Nanobody mutations against a Flavobacteriaceae ubiquinol-cytochrome c reductase iron-sulfur subunit

The nanobody covered a patch of strands, neighbouring loops and a little helix on its target, the ubiquinol-cytochrome c reductase iron-sulfur subunit from Flavobacteriaceae. All structures and outcomes here were computational predictions of that interface, not measurements.

Target sequence: MLRVSKGEFQQVKGEKQIERDFVVIQSHSMRYPIGIFKTQNSDYLASLMQCTHRGCELNIGGGIFNCPCHGSEFDPSGRVLEGLAEENLKSFEITADNENIYVHVS

Starting nanobody, numbered sequentially rather than by an antibody scheme: QVQLVESGGGPVEAGGSLRLSCAASGRNLDRYGFAWFRQAPGKEREFLSVLWIRTGKISIADSVKGRFTMSRDPAKITVYLQMNGLKPEDTAVYYCAATTQAVVLGTTSDKQFDDWGQGTQVTVSS

Computed backbone of the complex, before any changes:
Amino acid sequence: MLRVSKGEFQQVKGEKQIERDFVVIQSHSMRYPIGIFKTQNSDYLASLMQCTHRGCELNIGGGIFNCPCHGSEFDPSGRVLEGLAEENLKSFEITADNENIYVHVS
Amino acid sequence: QVQLVESGGGPVEAGGSLRLSCAASGRNLDRYGFAWFRQAPGKEREFLSVLWIRTGKISIADSVKGRFTMSRDPAKITVYLQMNGLKPEDTAVYYCAATTQAVVLGTTSDKQFDDWGQGTQVTVSS
């Protein structure tokens, strides 16, 4: 499991706290980053940022995953939207306590 | 776990430079990410930079980009923070931290780090 503080979804800018809808994490054990979106219901969606077309590393922009190589797009749950990819992203189960989420990598 | 010892702090005049060192000791050091944080009086810890040993990837906070750089000595697992163009607002205690957990790319919370040094004081006079 990879531990991620829930505080990572909140930024302090001056005196305000500003939430961000996603984080991109890296760990020793993973070759590709993991993108984690926070939903309206405070659920979390974790996907491996490896494009299912040819394995390019994805980025996040416009609220979705984007592949810079051939233009594949994936929604926050990792579902294919556009492009040459035909398979959804690998997803990970998330559990949580009051302070942290835990990404179950397997 | 890893033991961390910061050094290289001290007084410096505005516009000057300092190089901070963080000596790491312990087992499996290649599995760690190392970060620099600072804490000015009355403020929360501020993320400055992180280096992931296995990949060599480095992230630097926008507030210090262009003035601060992070590097390492691969022979001894010592990480460095080179600080140039120092300003009075850079006055703080500077901390080295380490983790085997996830780090957030771009910026990351001090709560992701489990091992901390005691800190080294940097004081920038005008």

At the start, the binder's CDR3 lay along a target strand, with V103 and L105 making backbone hydrogen bonds to target Q26 and V24. Other CDR3 residues reached target R3 and E8, while binder R31 (CDR1) and W52 (CDR2) rested against target H28.

With S to I at position 109, in CDR3, predicted affinity went down. The serine's backbone had hydrogen-bonded to target E8. The variant could not be placed reliably on the target, so its contacts were unknown, and it was dropped.

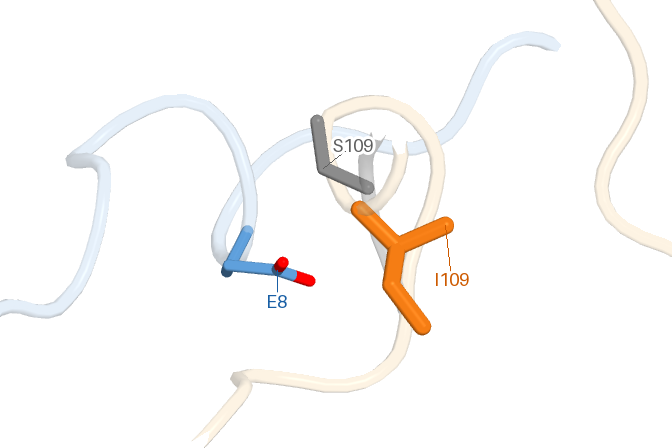
S (gray) to I (orange) at position 109 near target E8 (blue), with the variant laid onto the earlier design's pose. In every panel, a dashed line is a polar contact in that particular model; a bond that most other predictions lack is treated as absent in the text.

Combining D to S at position 30, V to L at 103 and L to N at 105 gave a binder predicted to be far looser than the start, and it was discarded. Binder D30 had only grazed target H28, whereas V103 and L105 had paired with the target strand. Losing leucine's nonpolar contact with target V24 may have mattered, but no dependable pose emerged.

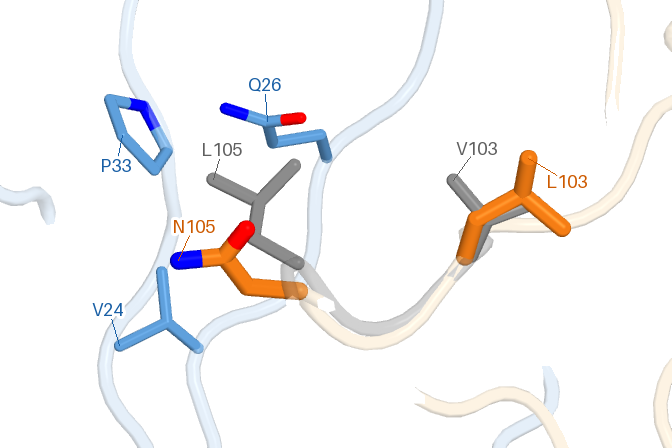
L to N at position 105 and V to L at 103, with target V24, Q26 and P33.

Q to G at position 101 improved computed affinity and was kept. This CDR3 glutamine had lain against target R3 and bonded to its backbone, while glycine only brushed target Q26 and S27. The contacts did not explain the gain, though glycine's flexibility may have eased the loop's fit.

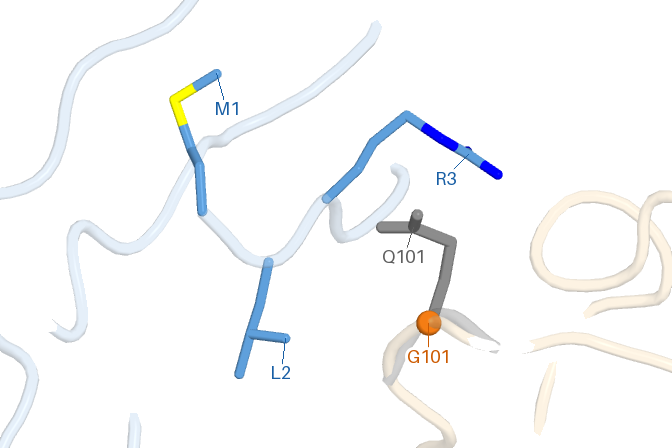
Q to G at position 101, with target M1, L2 and R3.

Relative to the best design so far, R to I at position 54, T to S at 100 and S to K at 109 were predicted to disfavor binding, and were dropped. Positions 54 and 100 kept their contacts with target H28. Binder positions 108 and 109 lost hydrogen bonds to target E8, and K111 to target R3, which new bonds to target Q26 and R20 apparently did not offset.

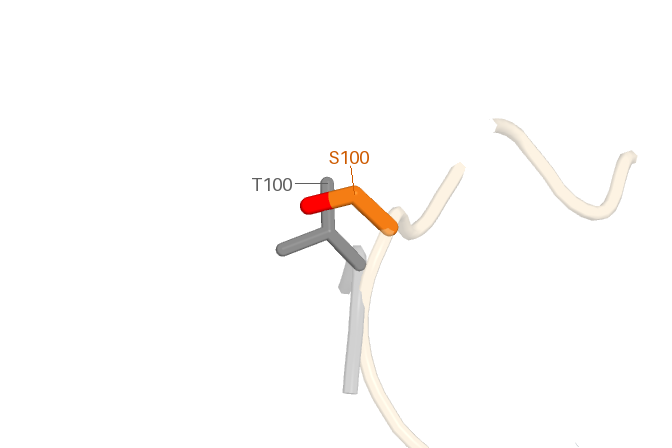
T to S at position 100, with no target residue close enough to draw.

The variant with L to V at position 105 was expected to bind about as tightly as the best design so far, so leucine stayed. Valine preserved the backbone bond to target V24 and the packing against V24 and Q26, suggesting that a smaller aliphatic side chain sufficed.

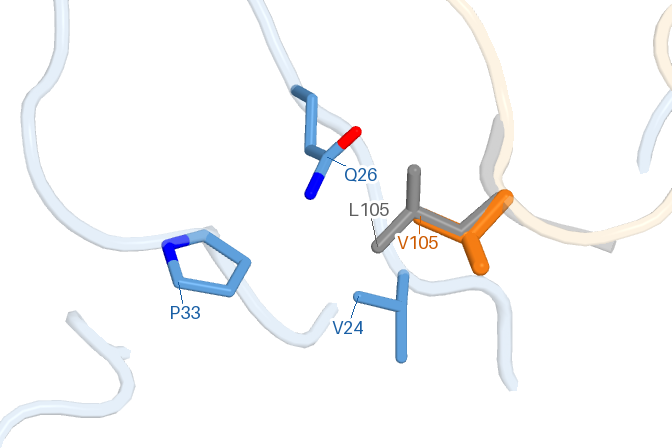
L to V at position 105, with target V24, Q26 and P33.

Modelling estimated that R to E at position 31, A to V at 102 and T to I at 108 together left binding about the same, and the variant was not kept. Binder V102 reached target L2 as well as I25, but E31 loosened contact with target H28 and I108 lost the hydrogen bond to target E8. Gains and losses may have cancelled.

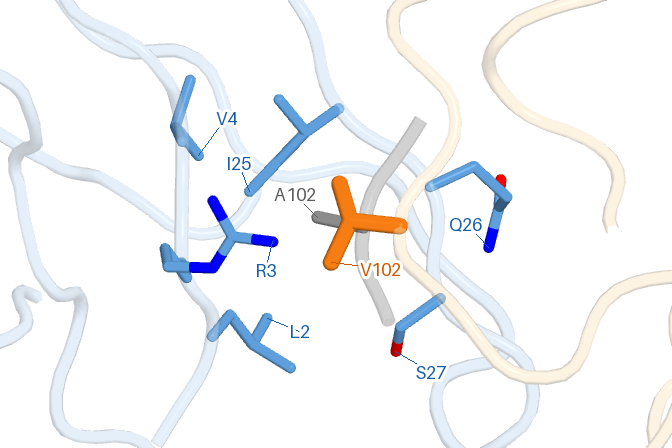
A to V at position 102, with target L2, I25 and their neighbours.

With R to E at position 31 and G to A at 33, both in CDR1, predicted affinity rose sharply, and both were carried forward. Binder E31 lay against target H28 as arginine had, and A33 made no lasting target contact. Elsewhere, binder K57 and T107 gained hydrogen bonds to target Q26 and R20. Alanine may have steadied the loops, though it was not tested alone.

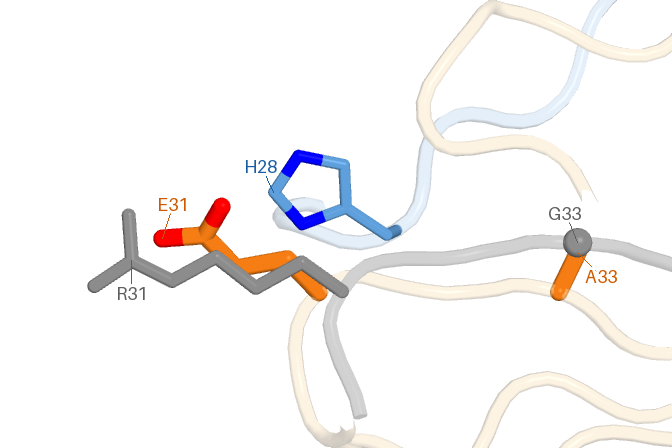
R to E at position 31 and G to A at 33, with target H28.

T to E at position 107 with Q to R at 112 gave a far looser binder in the prediction and was rejected. Binder T107 had packed against target R20 and hydrogen-bonded to it, but glutamate hardly reached it despite the complementary charge. Position 112 was peripheral before and after, making the lost threonine contact the likelier cause.

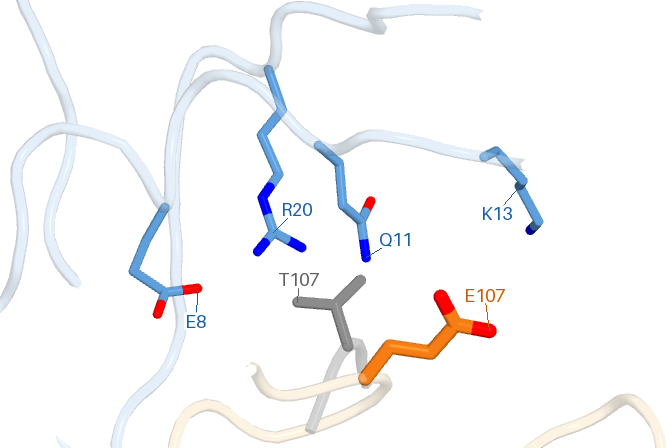
T to E at position 107, with target E8, Q11, K13 and R20.

A to G at position 33, R to Y at 54 and A to V at 102 greatly worsened computed affinity and were set aside. Binder V102 widened its packing and Y54 stayed marginal, but K57 lost packing with target Q26 and T107 its bond to target R20. Contacts with those residues had improved when A33 arrived, consistent with an indirect role for alanine.

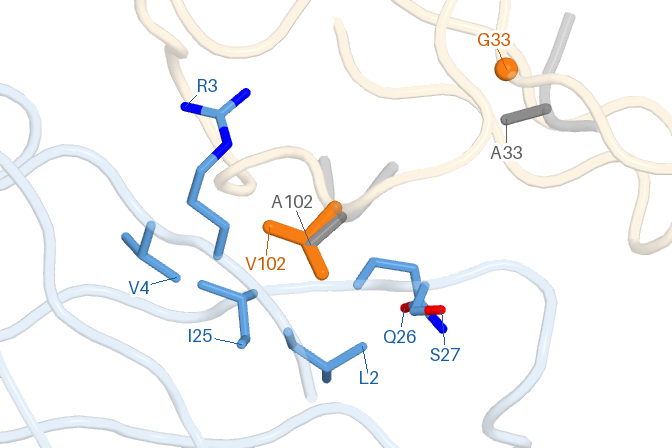
A to V at position 102 and A to G at 33, with target L2, I25, Q26 and S27.

Against the best design so far, V to T at position 103 seemed to disfavor the modelled complex, so valine remained. The backbone bond to target Q26 survived, but binder K57 lost its hold on target Q26 and E57. Threonine resembles valine in shape, so its added polarity may have disturbed that neighbouring patch.

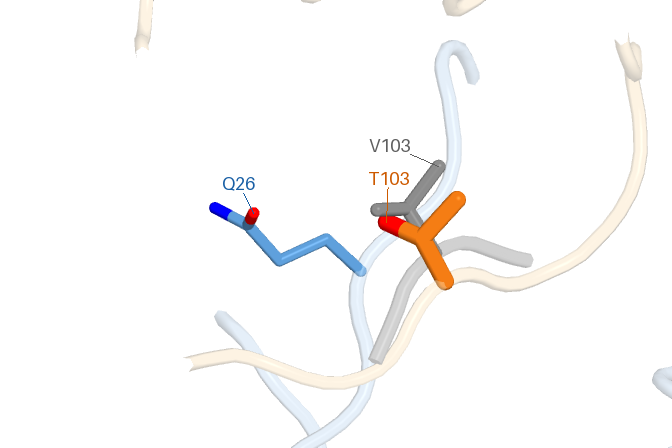
V to T at position 103, with target Q26.

The variant with R to E at position 54, K to R at 57 and A to V at 102 was predicted to bind more tightly and became the best design so far. In CDR2, E54 hydrogen-bonded to target H28 and packed against S29, which arginine had only skimmed. Binder R57 retained lysine's contacts with target Q26 and its salt bridge to target E57, while V102 added nonpolar contact with target L2. No single mutation could be credited.

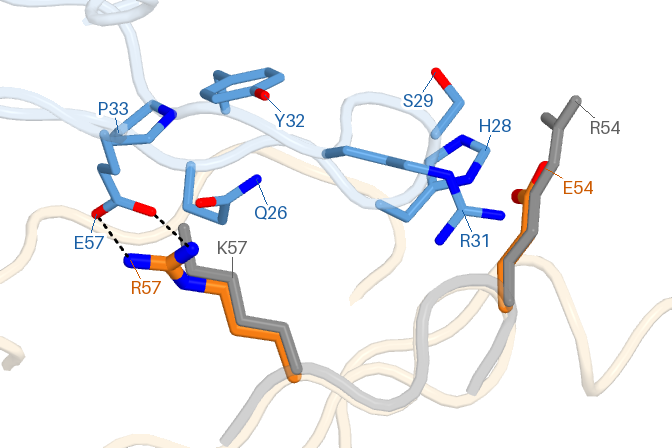
K to R at position 57 and R to E at 54, with target Q26, H28, S29 and E57.

Modelling estimated that E to H at position 54, R to D at 57 and V to I at 104 greatly diminished binding, and none was kept. Binder I104 added contact with target I25, but H54 lost the bond to target H28, and D57 lost the bonds to target Q26 and E57. A negative charge facing that glutamate was plausibly unfavorable.

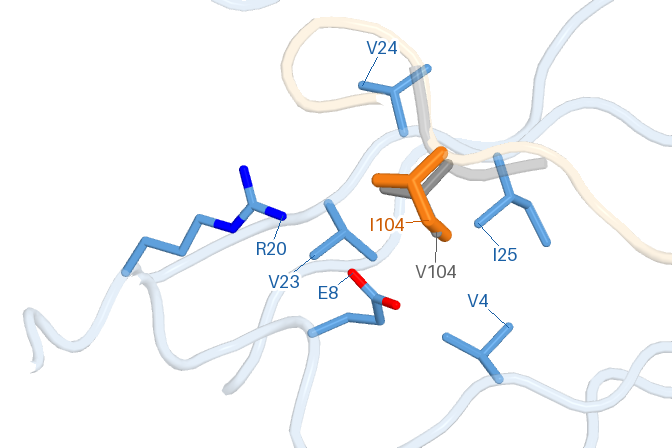
V to I at position 104, with target V4, E8, V23 and I25.

Predicted affinity fell steeply with T to P at position 107, so threonine stayed. Proline, which lacks a hydroxyl and constrains the backbone, held target R20 only through a backbone bond. Binder W52 and E54 also lost their grip on target H28, suggesting a shift across the interface.

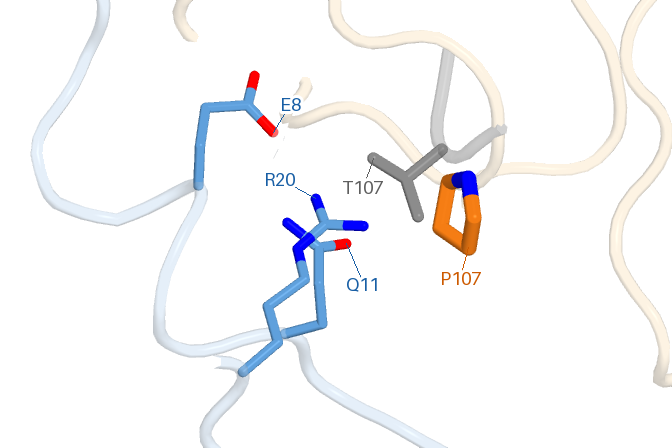
T to P at position 107, with target E8, Q11 and R20.

L to F at position 105 yielded a binder expected to be far looser, and was discarded. Phenylalanine kept leucine's backbone bond and packing at target V24 and Q26, so the contacts did not explain the drop. Since valine had been tolerated, the ring may have been too bulky.

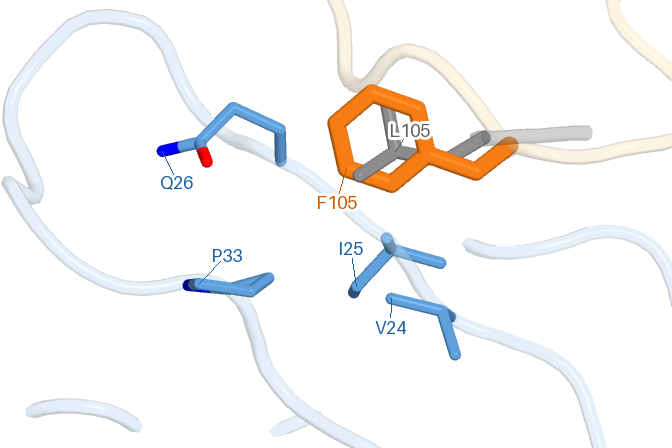
L to F at position 105, with target V24, I25, Q26 and P33.

V to I at position 103 maintained computed affinity and was not adopted. The backbone bond to target Q26 persisted, and isoleucine, nonpolar and beta-branched like valine, probably suited the strand pairing equally well.

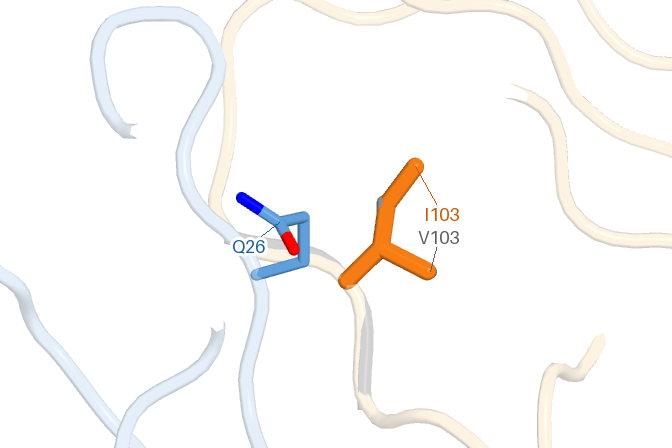
V to I at position 103, with target Q26.

Relative to the best design so far, E to Q at position 54 with V to I at 103 seemed to leave modelled binding unaffected, and neither was retained. Binder I103 again bonded to target Q26. Binder Q54 stayed against target S29 without bonding to H28, suggesting that this bond and the negative charge were dispensable.

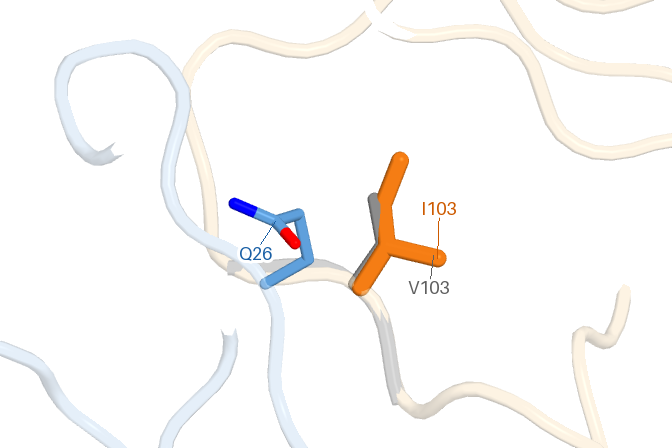
V to I at position 103 in the double variant, with target Q26.

The variant with R to Y at position 57 was predicted to bind about as tightly, so arginine stayed. Tyrosine replaced the salt bridge to target E57 with a hydrogen bond and lay against target Q26 and P33. This packing may have compensated for binder E54 losing its contacts with target H28 and S29.

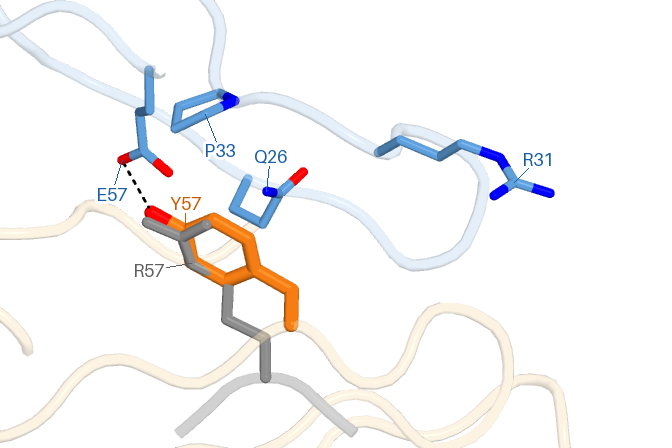
R to Y at position 57, with target Q26, R31, P33 and E57.

Modelling estimated that V to D at position 102 severely diminished binding, and it was rejected. Aspartate gained a hydrogen bond to target S27 but put a charge against nonpolar target L2 and I25, probably at a high cost in lost hydration. Binder T107 also lost its bond to target R20.

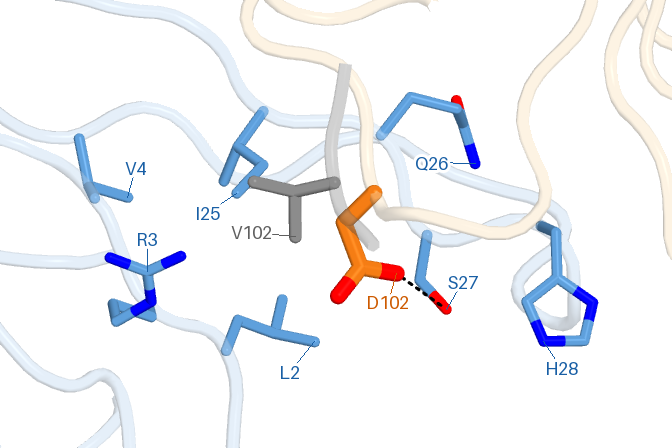
V to D at position 102, with target L2, I25 and S27.

With R to Y at position 57, T to I at 100 and V to L at 103, predicted affinity dropped sharply, and the variant was discarded. Binder Y57 repeated its previously tolerated contacts, pointing to the other mutations. Binder I100 lost a faint contact with target H28, while L103 kept its bond to target Q26 but lacked beta-branching. Their effects could not be separated.

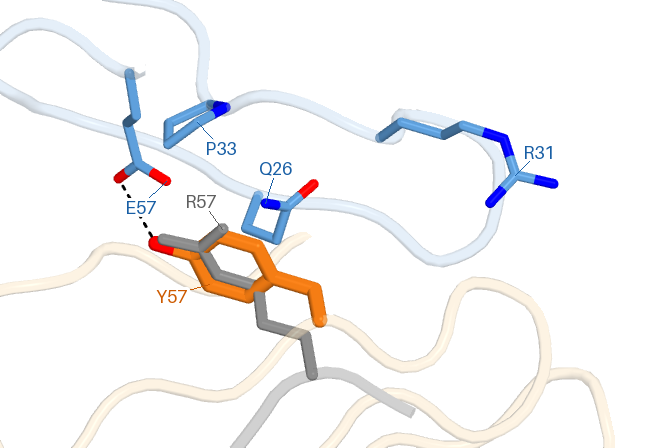
R to Y at position 57 in the triple variant, with target Q26, R31, P33 and E57.

The best design overall carried R to E at position 31, G to A at 33, R to E at 54, K to R at 57, Q to G at 101 and A to V at 102. It had a confidently modelled interface and far better predicted binding than the start.

Final nanobody: QVQLVESGGGPVEAGGSLRLSCAASGRNLDEYAFAWFRQAPGKEREFLSVLWIETGRISIADSVKGRFTMSRDPAKITVYLQMNGLKPEDTAVYYCAATTGVVVLGTTSDKQFDDWGQGTQVTVSS

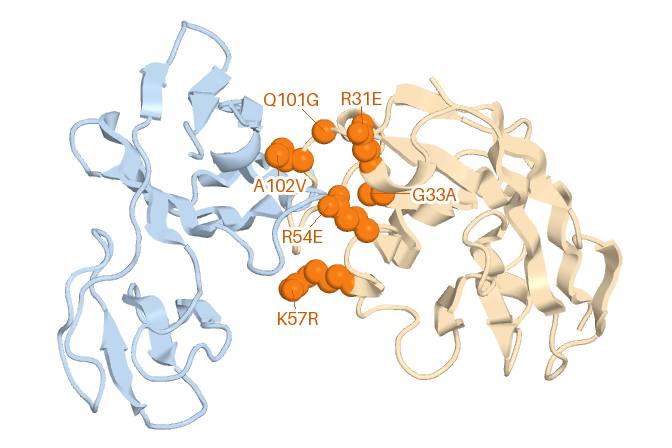
The final complex, with the target pale blue, the binder pale orange and side chains that differ from the start as orange spheres.

Overall, the predictions favored a CDR3 whose backbone paired with target V24 and Q26. That meant valine or isoleucine at binder position 103 and leucine or valine at 105, supported by glycine at 101, a small nonpolar residue at 102 beside target L2 and I25, and threonine at 107 for target R20. In CDR2, they favored glutamate or glutamine at 54 near target S29, and arginine or tyrosine at 57 facing target Q26 and E57. In CDR1, they favored E31 and A33 as a pair. They disfavored aspartate at binder position 102, threonine at 103, phenylalanine at 105, proline at 107 and isoleucine at 109. Acidic residues at 57 and 107 also looked unfavorable, although these were seen only alongside other mutations.